Engineer: The surface in question lies on Syd, a protein from Sodalis, and spans a helical face, hydrophobic strand residues and acidic loops. A nanobody covers it.

The target is: MRENRDPAAALALADFTARYVEYWRQTTGGLPVSHGVSDIPSPCVVGGDGDAVYWQPRPAAPDQTLAGVERALALRLQPAAQAYYCSQYAGDMPAAFEGEPLELVQVWSESDFVRVQENLIGHLLMQQRLRQTPTLFIGTTASELTIISLCNLSGQVLREQVGGKRREVLAADLAGFLTRLAPRLPG

The starting binder is: QVQLVESGGGMVQPGGSLRLSCAASGFTSFLYSMSWVRRAPGKGPEWVSDINIYSLVIWYADSVKGRFTISRDNAKNTLYLQMNSLKPEDTALYYCARRKYYRSRTSAHWGQGTQVTVSS

Numbering is sequential along each chain, with no antibody scheme. What kind of evidence is there?

Analyst: All structures and binding outcomes here are computed, not measured.

Engineer: Binder Thr28 in CDR1 hydrogen-bonds to Syd's Ser143 backbone and touches Glu144, while Tyr54 in CDR2 rests against Syd's Gly122 and Met126. What does T28D+Y54I do?

Analyst: Predicted affinity falls sharply, and no reliable pose emerges. Aspartate may repel Glu144, or isoleucine may cover the helix poorly.

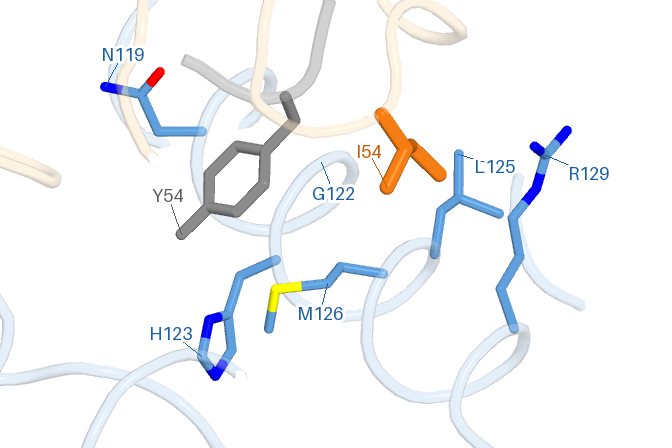
Y54I near Syd's Gly122 and Met126, with the old side chain gray, the new orange and target residues blue. These views use one predicted model apiece and draw its polar contacts as dashes; some don't hold up in repeat predictions, and the text doesn't count them.

Engineer: In CDR3, Tyr101 contacts Syd's Val37, Ile40, Asp112 and Arg115, and the Arg105 backbone hydrogen-bonds to Syd's Asp39. What about Y101M+R105H?

Analyst: The pair is predicted to weaken binding greatly, leaving the pose uncertain. Losing a ring that bridges loop and helix is a plausible cause, but neither mutation is isolated.

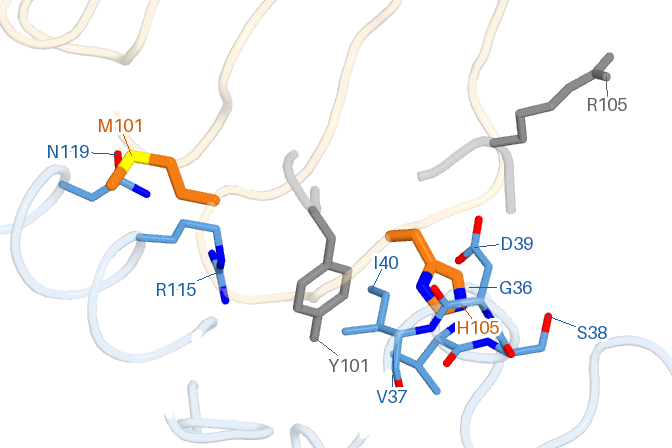
Y101M+R105H overlaid on the earlier pose, near Syd's Asp39, Ile40 and Arg115.

Engineer: And F30I+T106S? Phe30 touches Syd's His123 and Val162; Thr106 lies against Syd's Gly36 and Asp39, hydrogen-bonding to both.

Analyst: Predicted affinity is much lower, without a dependable pose. Trimming both side chains may loosen two separate patches.

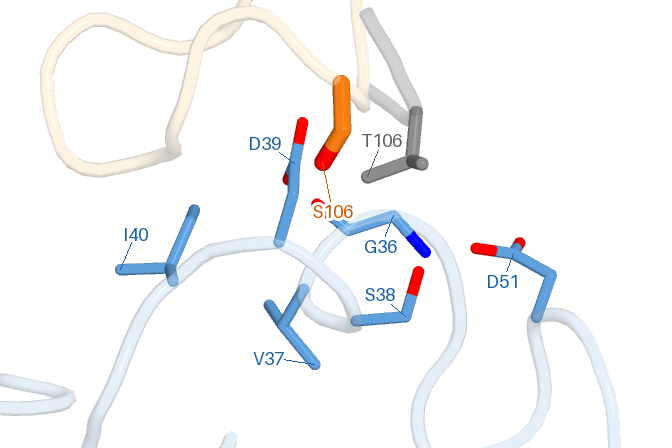
T106S overlaid on the earlier pose, near Syd's Gly36 and Asp39.

Engineer: T28R+T106S changes the threonines beside Syd's Glu144 and Asp39. How does it fare?

Analyst: Predicted affinity falls. Arginine could complement Glu144, but there is no trustworthy pose to explain the result.

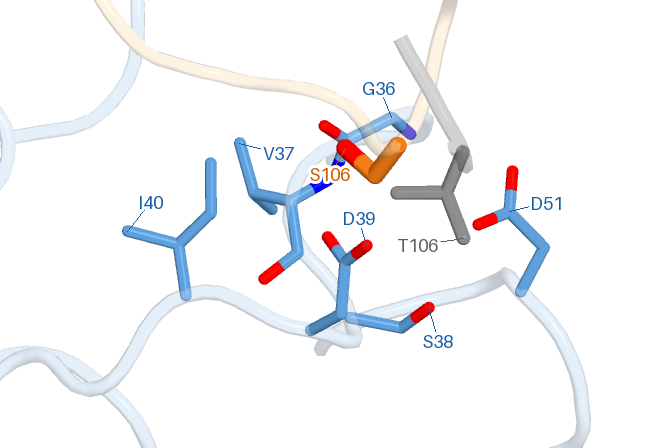
T106S on the earlier pose, beside Syd's Gly36, Ser38 and Asp39.

Engineer: What about F30I alone, at the contact with Syd's His123 and Val162?

Analyst: It is predicted to weaken binding severely. The new contacts are uncertain, but this version of the binder seems to need the ring's reach.

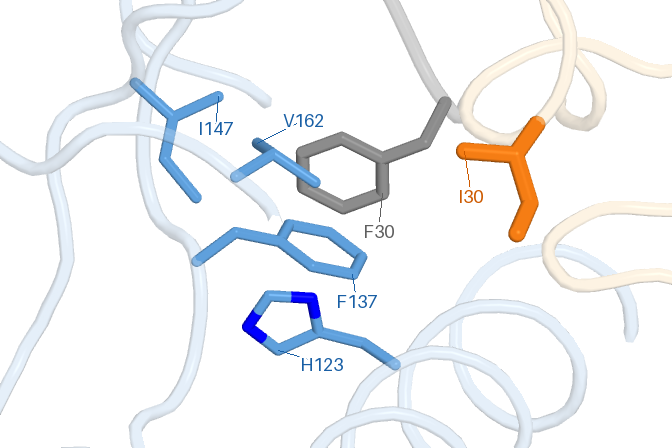
F30I on the earlier pose, near Syd's His123, Phe137 and Val162.

Engineer: Binder Ser107, like Thr106, touches Syd's Gly36. What follows from T106K+S107K?

Analyst: Predicted affinity falls steeply, and the binder cannot be placed reliably. Two long lysines may fit this loop poorly despite its acidity.

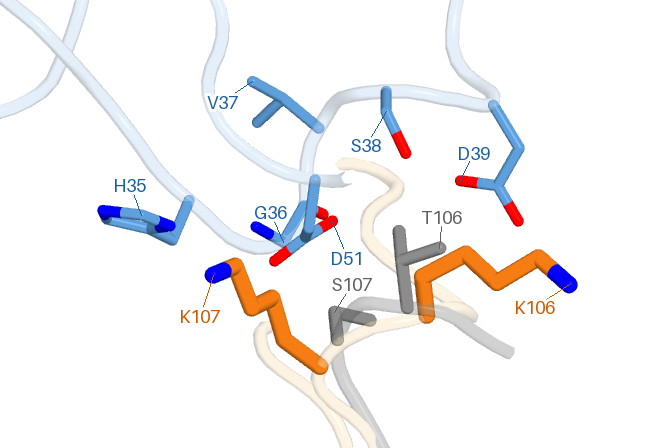
T106K+S107K on the earlier pose, near Syd's Gly36, Asp39 and Asp51.

Engineer: Y54N+T106Y alters the contacts with Syd's Met126 and Asp39, respectively. The result?

Analyst: Predicted affinity is far lower, with the pose unresolved. Asparagine may cover too little helix, or tyrosine may crowd the loop.

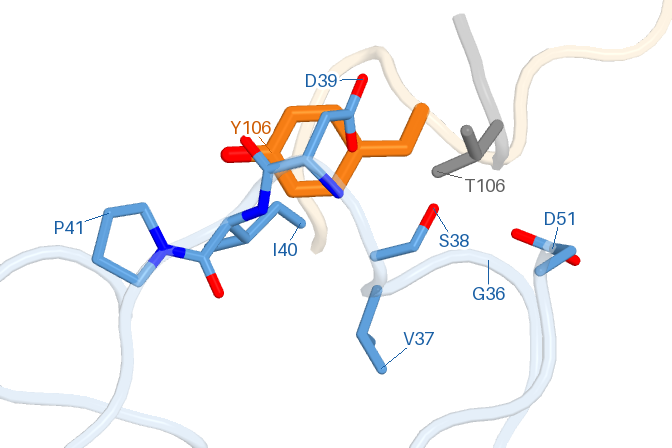
T106Y on the earlier pose, near Syd's Gly36 and Asp39.

Engineer: Leu56 in CDR2 only grazes Syd's Glu118 and Gly122. Does L56I matter?

Analyst: It is predicted to weaken binding. No convincing pose results, and the sparse original contacts do not explain why.

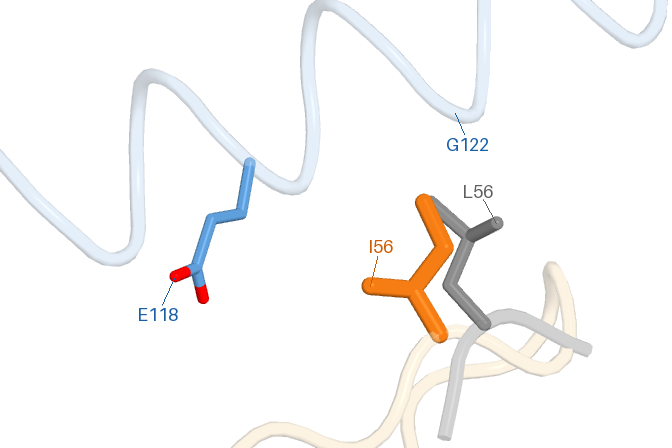
L56I beside Syd's Glu118 and Gly122.

Engineer: And T106S alone, against Syd's Gly36 and Asp39?

Analyst: Predicted affinity falls a long way, with no settled pose. Serine keeps the hydroxyl, so threonine's methyl may help pack or orient it in this design.

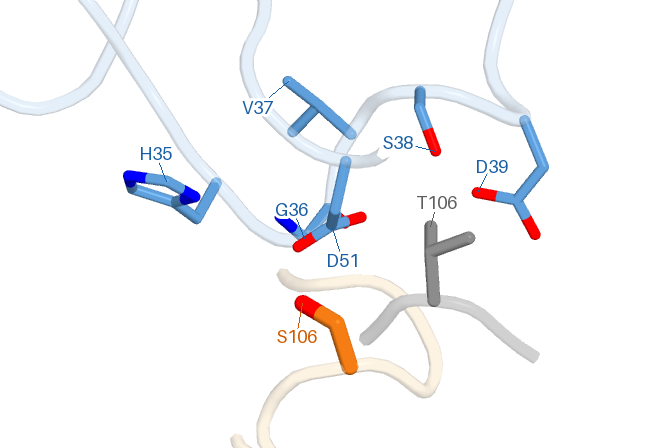
T106S beside Syd's Gly36 and Asp39.

Engineer: What of F30D+L31D? Phe30 meets Syd's His123 and Val162; Leu31 touches Syd's Phe137 and Thr140, and its backbone hydrogen-bonds to Arg115.

Analyst: This is predicted to weaken binding greatly. The pose is uncertain, but burying two carboxylates against a largely hydrophobic patch is probably costly.

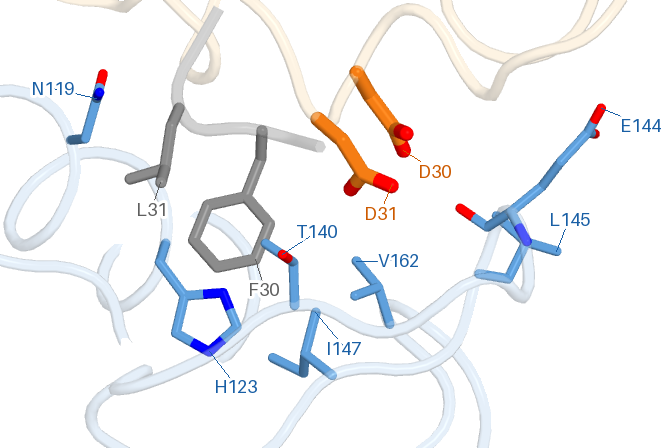
F30D+L31D on the earlier pose, near Syd's His123, Thr140 and Val162.

Engineer: What does L56T do at the light contact with Syd's Glu118 and Gly122?

Analyst: Predicted affinity rises, and this replaces the start as the working design. Thr56 brushes the same residues and Leu125. Binder Tyr101 loses its contact with Syd's Asp112, and binder Tyr102 its hydrogen bond to Glu118. The contacts offer little explanation, though a small polar residue may suit this edge.

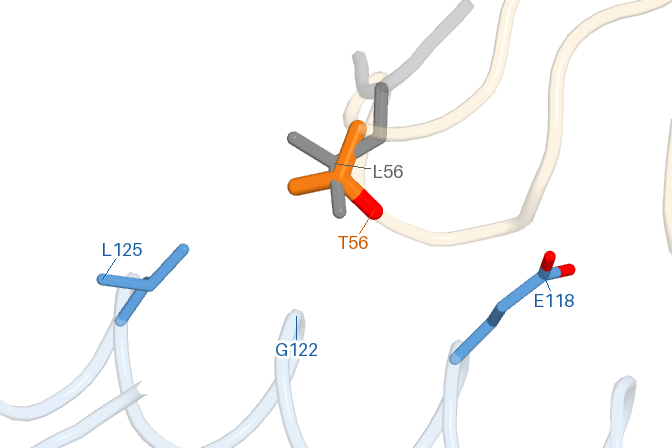
L56T beside Syd's Glu118, Gly122 and Leu125.

Engineer: Binder Phe30 now touches Syd's Ile147 and Val162, while Asn52 in CDR2 skims Syd's Glu118 and Asn119. What about F30R+N52D?

Analyst: Predicted affinity is much lower, and no reliable pose appears. Arginine may bring charge into a hydrophobic patch, and aspartate may repel Glu118.

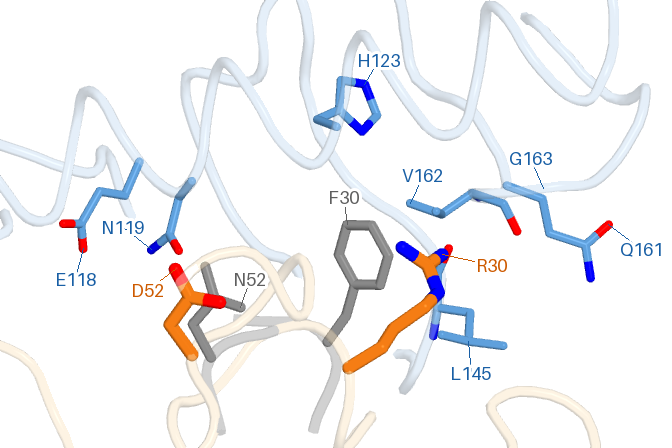
F30R+N52D on the earlier pose, near Syd's Glu118, Asn119 and Val162.

Engineer: And L31H+I53W? Leu31 sits against Syd's Val105, Phe137 and Thr140; Ile53 has no consistent partner.

Analyst: Together they are predicted to strengthen binding, and both join the working design. His31 keeps the Val105 and Thr140 contacts, Trp53 reaches Syd's Met126 and Val162, and binder Asn52 gains a hydrogen bond to Syd's Asn119. The indole's added hydrophobic coverage may help, although the mutations are not separated.

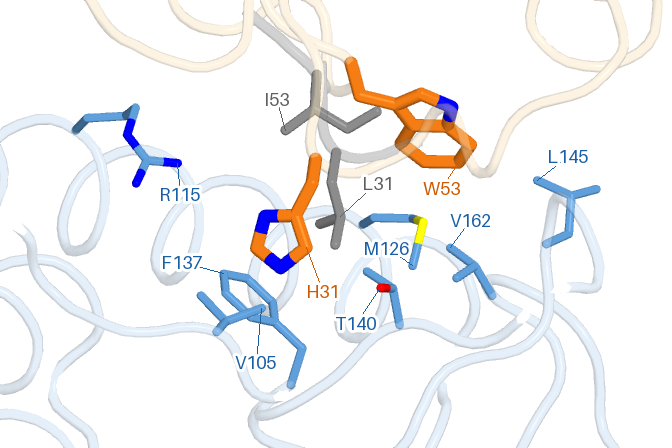
L31H+I53W near Syd's Val105, Met126, Thr140 and Val162.

Engineer: Here binder Phe30 contacts Syd's Phe137, Thr140 and Ile147, while binder Thr106 only brushes Syd's Gly36 loop and Asp51. How does F30V+T106H compare?

Analyst: Predicted affinity is essentially unchanged, so the working design stays. Val30 touches Syd's Val162; His106 meets Gly36 and hydrogen-bonds to Syd's Ser38 and Asp51. Those bonds may offset reduced hydrophobic packing.

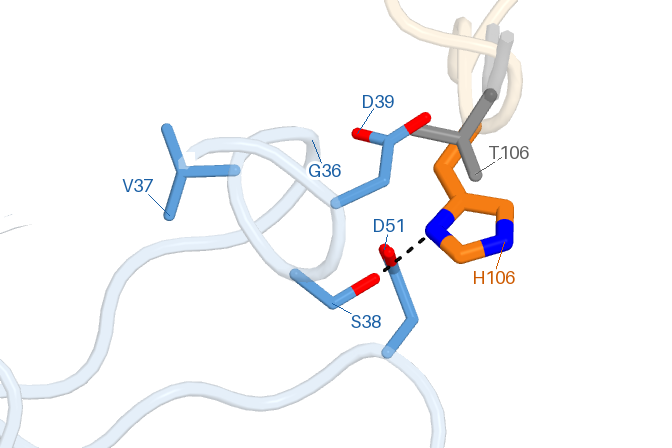
T106H near Syd's Gly36, Ser38 and Asp51.

Engineer: What about S29G+Y54L? Ser29 grazes Syd's Glu144 and Leu145. Tyr54 lies along Syd's Asn119, Gly122, His123 and Met126, hydrogen-bonding to His123.

Analyst: Predicted affinity falls. Leu54 only skims Gly122 and Met126, Gly29 grazes Glu144, and binder Gly26 and Thr28 lose hydrogen bonds. The missing phenol ring, a more flexible CDR1, or both could be responsible.

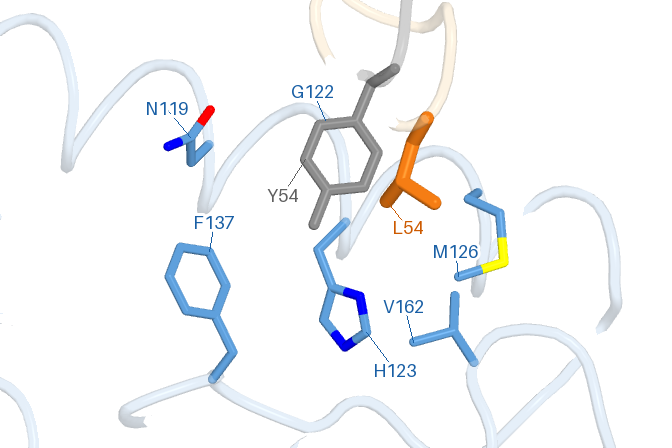
Y54L near Syd's Gly122, His123 and Met126.

Engineer: And F30I+S104N? Phe30 occupies Syd's Phe137 patch; Ser104 hydrogen-bonds to Syd's Gly36 backbone and Asp39 and touches Ile40.

Analyst: Predicted affinity is higher, making this the working design. Ile30 contacts Syd's Phe137, Ile147 and Val162, and Asn104 keeps serine's partners. Binder Thr106 gains packing and a backbone hydrogen bond with Asp39, while binder Lys100 loses a salt bridge to Syd's Glu103. Since F30I alone hurts the starting design, the accumulated mutations may accommodate isoleucine, or Asn104 may compensate.

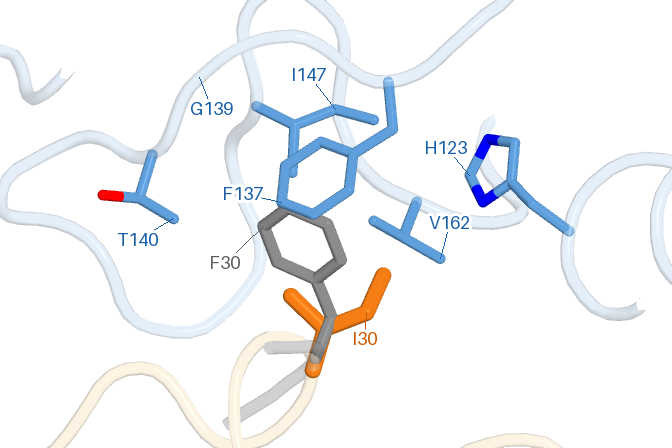
F30I near Syd's Phe137, Ile147 and Val162.

Engineer: Binder Asn104 holds Syd's Gly36, Asp39 and Ile40, and binder Ser107 touches Gly36. What does N104S+S107R do?

Analyst: It is predicted to weaken binding. Arg107 forms a salt bridge with Syd's Asp51, but Ser104 lacks the Asp39 bond and binder Tyr101 loses Syd's Trp108. Those losses may outweigh the added charge pairing.

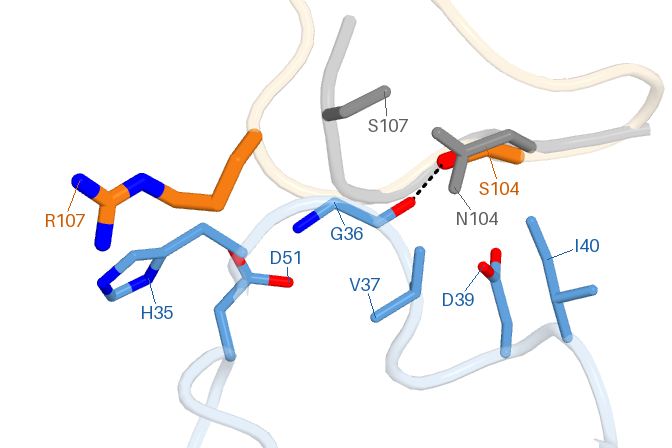
N104S+S107R near Syd's Gly36, Asp39 and Asp51.

Engineer: And N104S+T106K, where both existing residues hydrogen-bond to Syd's Gly36 and Asp39?

Analyst: Predicted affinity is lower. Ser104 bonds to both, but Lys106 finds no lasting partner, and binder Tyr101 loses Syd's Val37, Ile40 and Trp108. The pair probably shifts how CDR3 sits.

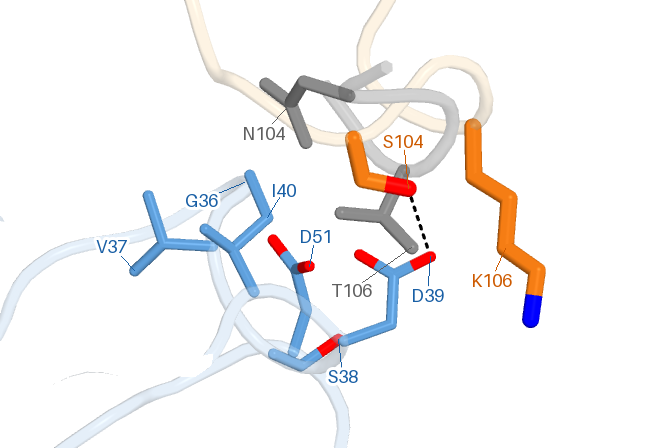
N104S+T106K near Syd's Gly36, Asp39 and Ile40.

Engineer: Which design ranks highest overall?

Analyst: The one carrying F30I+L31H+I53W+L56T+S104N, whose predicted affinity is far higher than the start's and whose interface is modelled with confidence.

Its sequence is: QVQLVESGGGMVQPGGSLRLSCAASGFTSIHYSMSWVRRAPGKGPEWVSDINWYSTVIWYADSVKGRFTISRDNAKNTLYLQMNSLKPEDTALYYCARRKYYRNRTSAHWGQGTQVTVSS

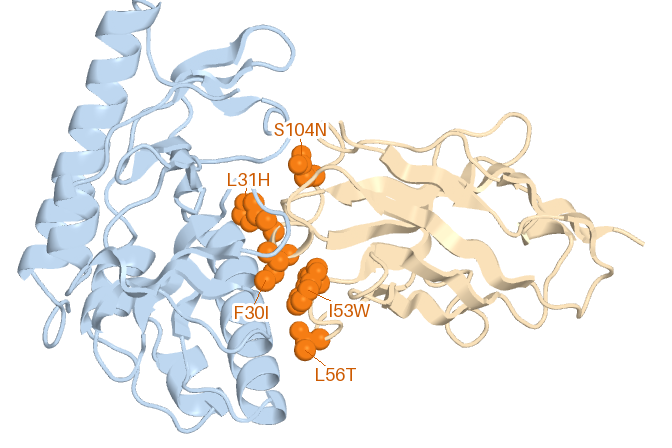
The final complex, with Syd pale blue, the binder pale orange and side chains differing from the start as orange spheres.

Engineer: What does Syd want from a binder?

Analyst: In CDR1, the predictions favor a hydrophobic residue at 30 against Syd's Phe137, Ile147 and Val162. Nearby, binder Thr28 hydrogen-bonds to Syd's Thr141 backbone, and binder His31 to Syd's Asp92. In CDR2, they favor aromatic Trp53 and Tyr54 around Syd's Met126, with a small, polar Thr56 at the edge.

In CDR3, they favor an aromatic Tyr101 spanning Syd's loop and helix, and compact hydrogen-bonding residues, Asn104 and Thr106, facing Syd's Gly36 and Asp39. Histidine at 106 appears tolerable in one pairing.

They disfavor isoleucine at binder position 56 and serine at 106. On the less certain evidence of paired mutations, they also disfavor charge at 30, smaller nonaromatic residues at 54 or 101, and long cationic side chains at 106 or 107, even beside acidic loops.